Shaping a minibinder for a UspA domain protein

A phenylalanine ring sits on a helix of the target, a UspA domain-containing protein from Actinomycetes, offering a nonpolar patch in a site flanked by arginines. Our binder is a helical miniprotein of 63 residues. Every structure and binding outcome here comes from prediction, and none has been measured.

Target sequence: MTSTFIGVDAGYENRWEAEKIALELHDTLLTTARTVVVHEVEQHHAMSFLVPVPPSDAVVNSLVQQGFGVAVRGASSGRLVGPEALRVGASVAAEAHQYRREGRALRYQGQRSLRGRHGVSDILAFTAIEAVLPRGTHTVDTRGNLTPFFQDGKLVLLVE

Starting binder: SPLKYEVEEYEGLLALLSENAEDAVEDGNAEEAAEYQTIFAEKYEEYQEVYAEYEAEERRRNQ

In silico complex, binder last:
Amino acid sequence: MTSTFIGVDAGYENRWEAEKIALELHDTLLTTARTVVVHEVEQHHAMSFLVPVPPSDAVVNSLVQQGFGVAVRGASSGRLVGPEALRVGASVAAEAHQYRREGRALRYQGQRSLRGRHGVSDILAFTAIEAVLPRGTHTVDTRGNLTPFFQDGKLVLLVE
Amino acid sequence: SPLKYEVEEYEGLLALLSENAEDAVEDGNAEEAAEYQTIFAEKYEEYQEVYAEYEAEERRRNQ
């Protein structure tokens, strides 16, 4: 199955603002997104979304009407829409997500159930997390709010 | 308590499997949902045995 990556940029200098907006978009327009990521692009922050089905024209137009630069990357096609200055950041974010180069994941498969005690093997088998550091960690005991990041093509969770 | 640790790990695993099954249903992937539900059922049986042993140990400790 071919995945679709949506990059979204409004030039947010503050990381927390970008994270807040990314989660609001996930809750409203991009509810089918399975992975939500925030990226540092030069001196601002952009966001990206992995979705199972390409977004409708209505969704893309709504994002543009809100002032976002938007990039949509599929297996055989790509779109860049919105304000010209913001299209670059949106494209960088989508590409970074697609190739797992960098970014911090705010939403990912298995995240909602990562409260409490988990074996690392279970995390690797049943969440989007692909590595847990430091090496030798066998168990993660958490209160939630784990924000793994992309490093060298993998979604990595750093413990402590 | 080693049994309490094991109980907690089973509970975490069951929650992950349940979430994955729900997500697969929402995505329309019935085959994937069934796979997670099958694993859940197997792990739930294991969990019941561990939990019963844990309860027995707790009962002895509280006497």

The binder's first helix lays Leu13, Leu16 and Leu17 against that ring, target Phe126, while its acidic residues meet target Arg34, Arg112 and Arg117. Each mutant makes one swap in the current lead, the best design so far.

1. Does I39L make the binder bind better? Result: No, predicted binding is far worse. Binder Ile39, on the second helix, only grazes target Phe126, yet with leucine the binder cannot be placed reliably. So faint a contact does not explain the loss.

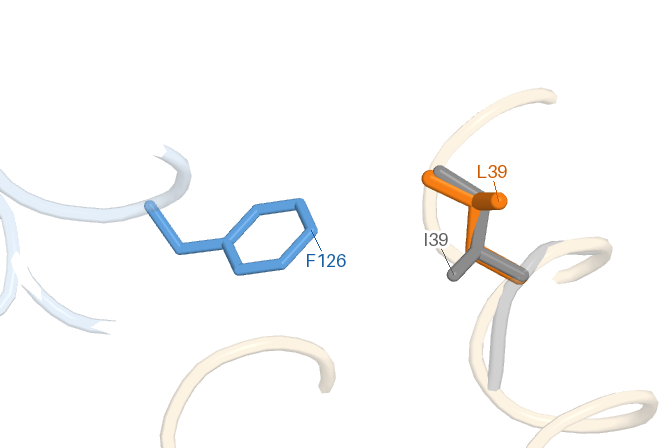
I39L beside target Phe126, with the old side chain gray, the new one orange and the target blue. Each close-up shows one of several predicted models, with close polar atoms joined by dashes; only those that persist from model to model count as bonds in the text.

2. Does E49V improve the fit at the interface? Result: No, modelled binding worsens sharply. Binder Glu49, also on the second helix, has no lasting target contact, and the mutant finds no convincing position. Valine's poor fit to helices may matter, but the contacts offer no explanation.

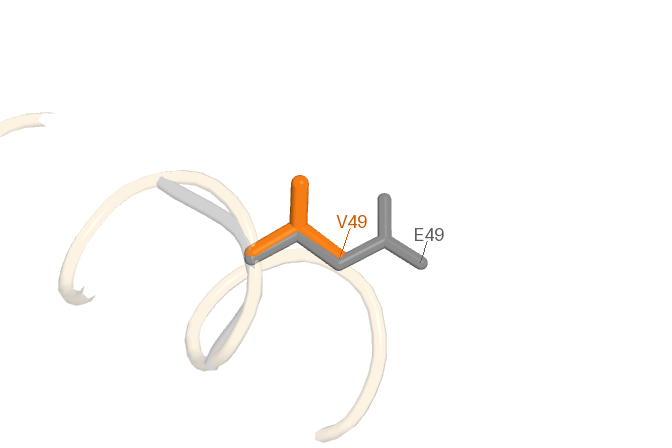
E49V, with no target residue near enough to draw.

3. How does E53L alter the interaction? Result: The predicted interaction is greatly diminished. Binder Glu53, farther along the second helix, holds no steady target partner, yet leucine leaves the docking uncertain. Losing negative charge might hurt against an arginine-rich site, though no contact shows this.

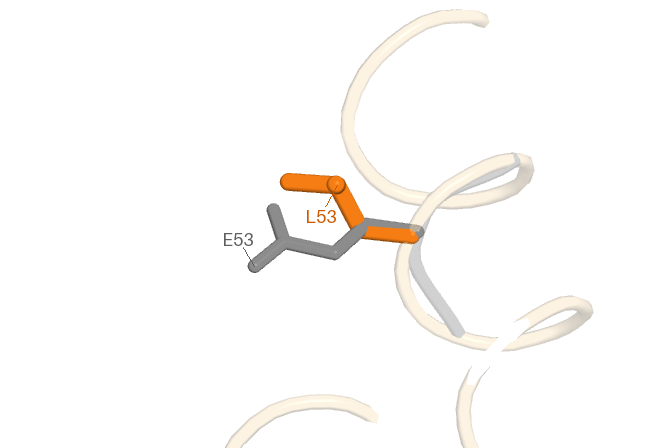
E53L, with no target residue in drawing range.

4. What impact does E9S have on binding strength? Result: Computed strength decreases steeply. Binder Glu9, on the first helix, rests against target Arg117 and hydrogen-bonds to target Thr139. With serine no dependable complex emerges, perhaps because it is too short to reach these strands.

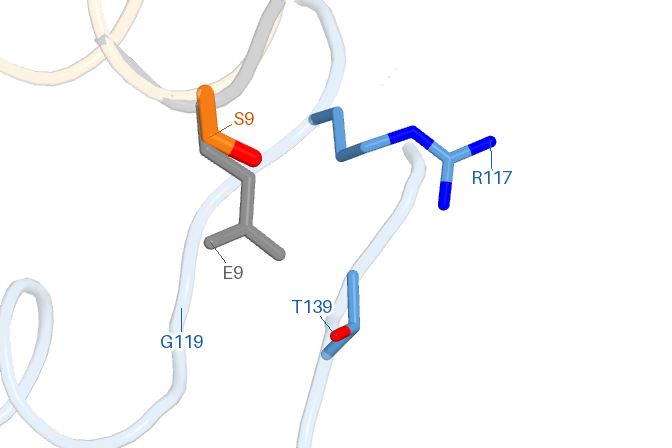
E9S with target Arg117, Gly119 and Thr139.

5. What is the expected effect of Y5D? Result: It is expected to enhance binding. Binder Tyr5, early in the first helix, leans on target Arg117. Aspartate keeps that contact and adds a salt bridge, an attraction between opposite charges. This probably outweighs a new close approach between binder Glu8 and target Asp141, both negative. The mutant becomes the current lead.

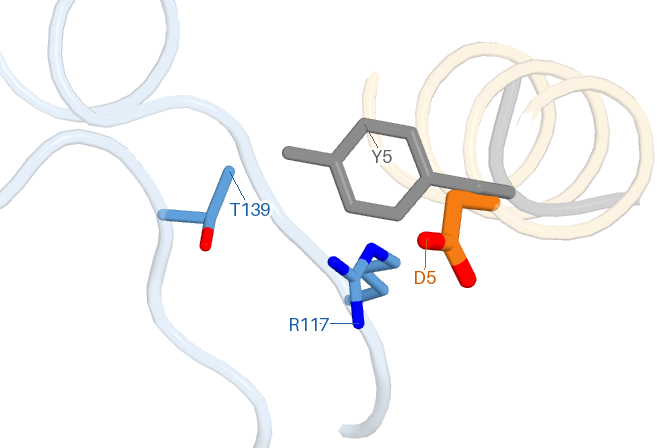
Y5D with target Arg117 and Thr139.

6. Is the E26I mutant a stronger binder? Result: Yes, it is predicted to be far stronger. Binder Glu26, on the first helix, pairs with target Arg34 in the starting design but has no steady partner in the current lead. Isoleucine has none either, and binder Asn20 stops nestling against target Gln109, so the contacts leave the gain unexplained. The current lead now carries Y5D and E26I.

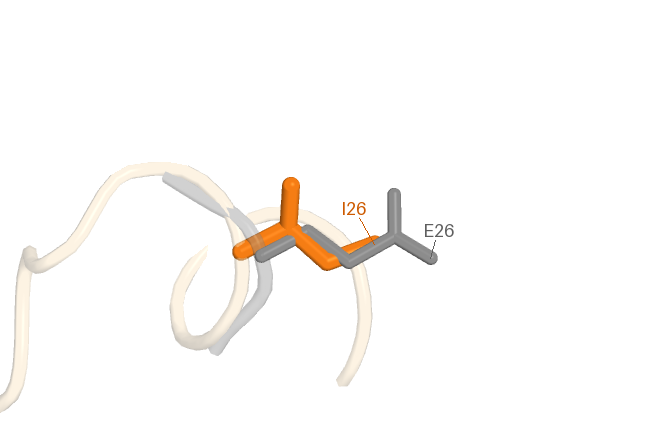
E26I, with no target residue close enough to show.

7. Does E19L help the binder hold the target? Result: No, predicted binding falls a long way. Binder Glu19, on the first helix, hydrogen-bonds to the target backbone from Gly110 through Ser113 and to the Ser113 side chain, and forms a salt bridge with target Arg112. Leucine's side chain can make none of these bonds, which likely explains why no credible binding arrangement remains.

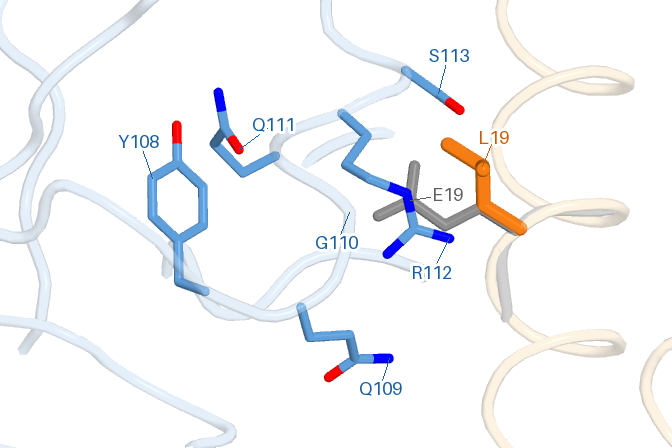
E19L with the target stretch from Tyr108 to Ser113.

8. Does G12Y improve complementarity with the target? Result: No, modelled binding is much worse. Binder Gly12, on the first helix, just brushes target Arg117 and His118. With tyrosine the binder's placement becomes unreliable, suggesting that the helix passes too close to the target to fit a ring.

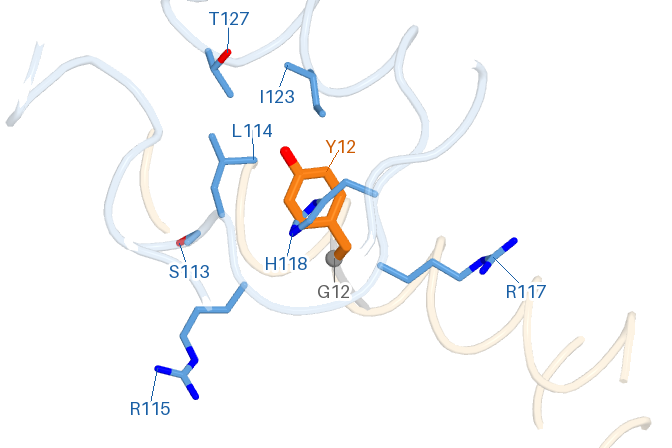
G12Y among target residues including Leu114, Arg117 and His118.

9. How does G12L change the interaction? Result: The computed interaction is severely weakened. Leucine replaces binder Gly12 and its light touch on target Arg117 and His118, and again no trustworthy complex appears. Aromatic and aliphatic side chains fare alike, so bulk is the likely problem.

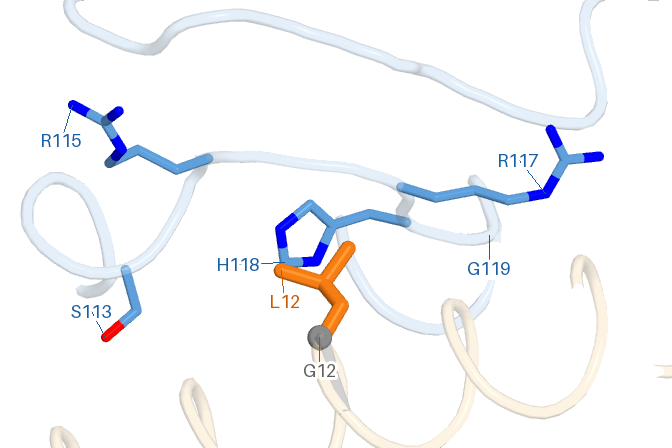
G12L near target Ser113, Arg117 and His118.

10. What does D27Q do to binding strength? Result: Predicted strength drops greatly. Binder Asp27, late in the first helix, forms a salt bridge with target Arg34. The mutant docks differently, with Gln27 against target Leu146 and Leu157 and hydrogen-bonded to the backbone of target Thr147. The lost charge pair probably helps position the helix, and new contacts need not mean improvement.

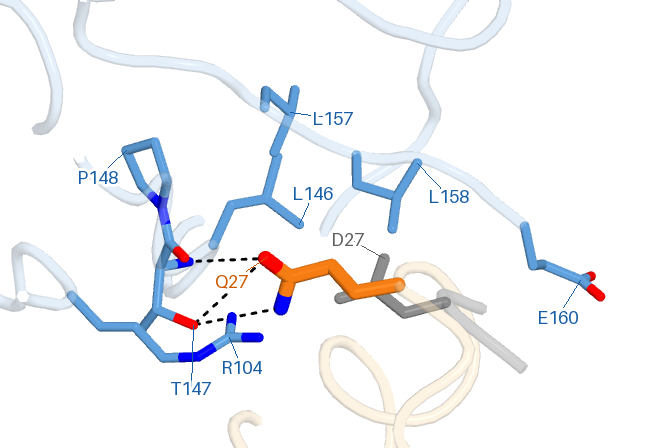
D27Q with target Leu146, Thr147 and Leu157.

11. What effect should we expect from L16S? Result: It is expected to diminish binding greatly. Binder Leu16, midway along the first helix, nestles among target Gly110, Ser113, Leu114, His118, Asp122, Phe126 and Thr127. Small, polar serine presumably leaves this hollow unfilled, and the mutant has no clear seat on the target.

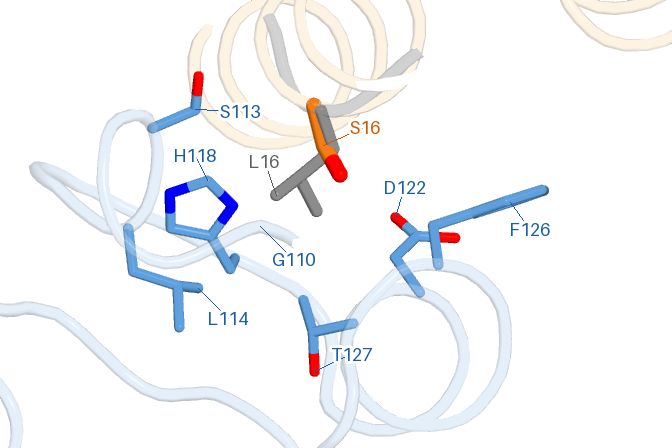
L16S among target residues including Leu114, His118 and Phe126.

12. Does E19Q give a stronger binder? Result: No, it is predicted to be far weaker. Glutamine is about the size of binder Glu19 but keeps none of its steady contacts with target Gly110 through Ser113. The binder shifts, parting its Leu16 from target Leu114, its Glu22 from target Arg112 and its Asp27 from target Arg34. Together with E19L, this suggests that the position needs negative charge.

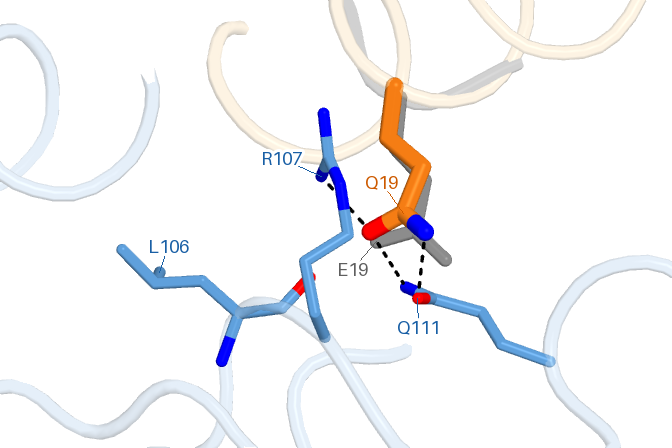
E19Q with target Leu106, Arg107 and Gln111.

13. Does L17F make the binder bind more tightly? Result: No, modelled binding is far poorer. Binder Leu17, on the first helix, lies against target Phe126, and so does its replacement, but binder Leu16 loses touch with target Leu114. The larger ring may prop its neighbor slightly out of place.

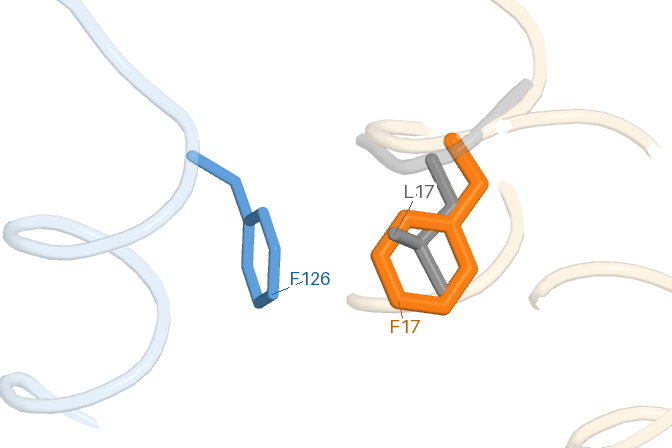
L17F beside target Phe126.

14. Does E9Q improve the match between the surfaces? Result: No, predicted binding is about unchanged. In the current lead, binder Glu9 lies along target Arg117 and forms a salt bridge with it, whereas glutamine settles against target His118 and Gly119. Set beside E9S, made in an earlier design, this suggests that reach matters more than charge here. The swap is not kept.

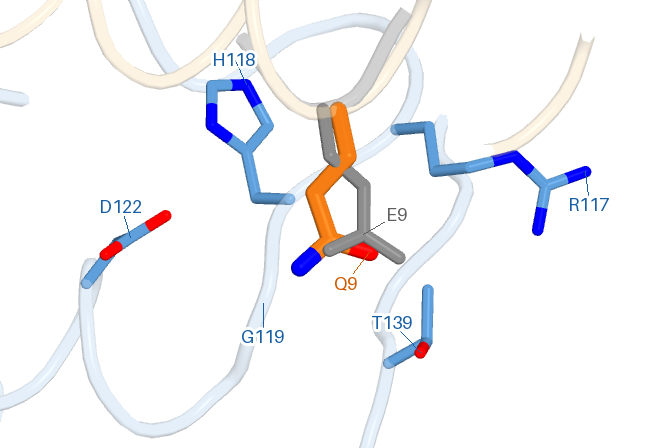
E9Q with target Arg117, His118 and Gly119.

15. How does E19D affect the interaction? Result: The predicted interaction is diminished. Binder Asp19 keeps the salt bridge to target Arg112 and the hydrogen bond to target Ser113, but most bonds to the target backbone disappear. Binder Ala15 loses its bond to target Ser113, and binder Leu16 leaves target Leu114 and His118, although binder Ile39 now meets target Phe126. Aspartate seems to supply the charge without enough length.

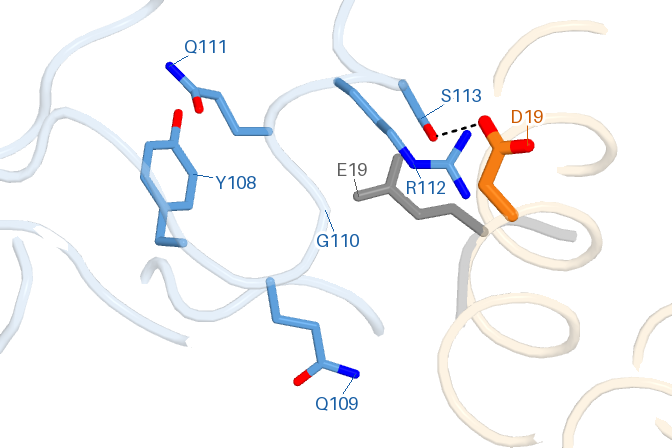
E19D with target residues Tyr108 through Ser113.

16. What impact does D23E have on binding strength? Result: Computed strength decreases sharply. Binder Asp23, on the first helix, forms a salt bridge with target Arg112. Glutamate finds no lasting partner, and binder Glu19 loses its bond to that arginine's backbone. The extra length probably misplaces the charge.

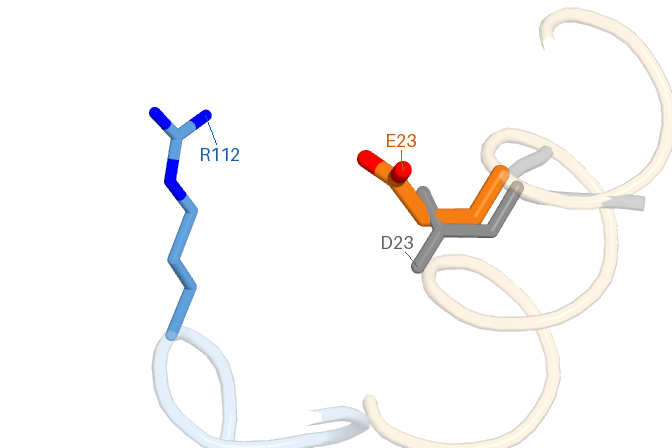
D23E beside target Arg112.

The best design overall carries Y5D and E26I and is predicted to bind far better than the starting binder, with a confidently modelled interface.

Final binder: SPLKDEVEEYEGLLALLSENAEDAVIDGNAEEAAEYQTIFAEKYEEYQEVYAEYEAEERRRNQ

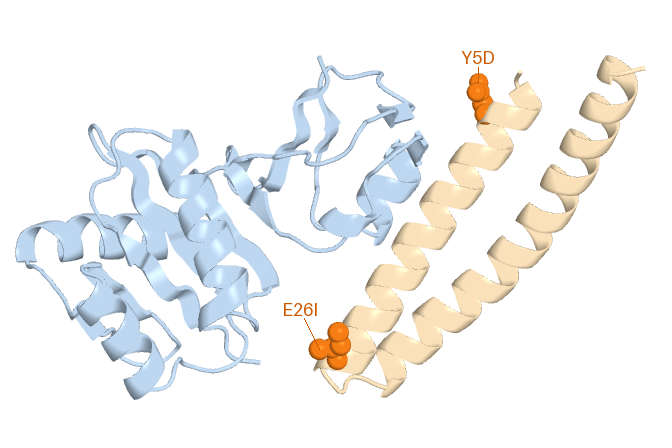
The whole final complex, with the target pale blue, the binder pale orange and the Y5D and E26I side chains as orange spheres.

What does this target want from a binder? The predictions favor a helix with a nonpolar middle and acidic flanks. Binder Leu16 fills the hollow lined by target Leu114, His118 and Phe126, while binder Leu13, Leu17 and Tyr36 gather around the ring. Binder Glu19 appears to need both its charge and its length to engage target Gly110 through Ser113. Aspartates at binder positions 5, 23 and 27 pair with target Arg117, Arg112 and Arg34, respectively. Binder position 9 accepts glutamate or glutamine, and isoleucine is favored at 26 for reasons the contacts do not reveal.

In the binder, the predictions argue against bulk at Gly12, phenylalanine at 17, serine at 9 or 16, removing the charge at 19 or 27, and changing the acid's length at 19 or 23. They also favor keeping Ile39, Glu49 and Glu53, since even residues with little or no target contact can be costly to swap.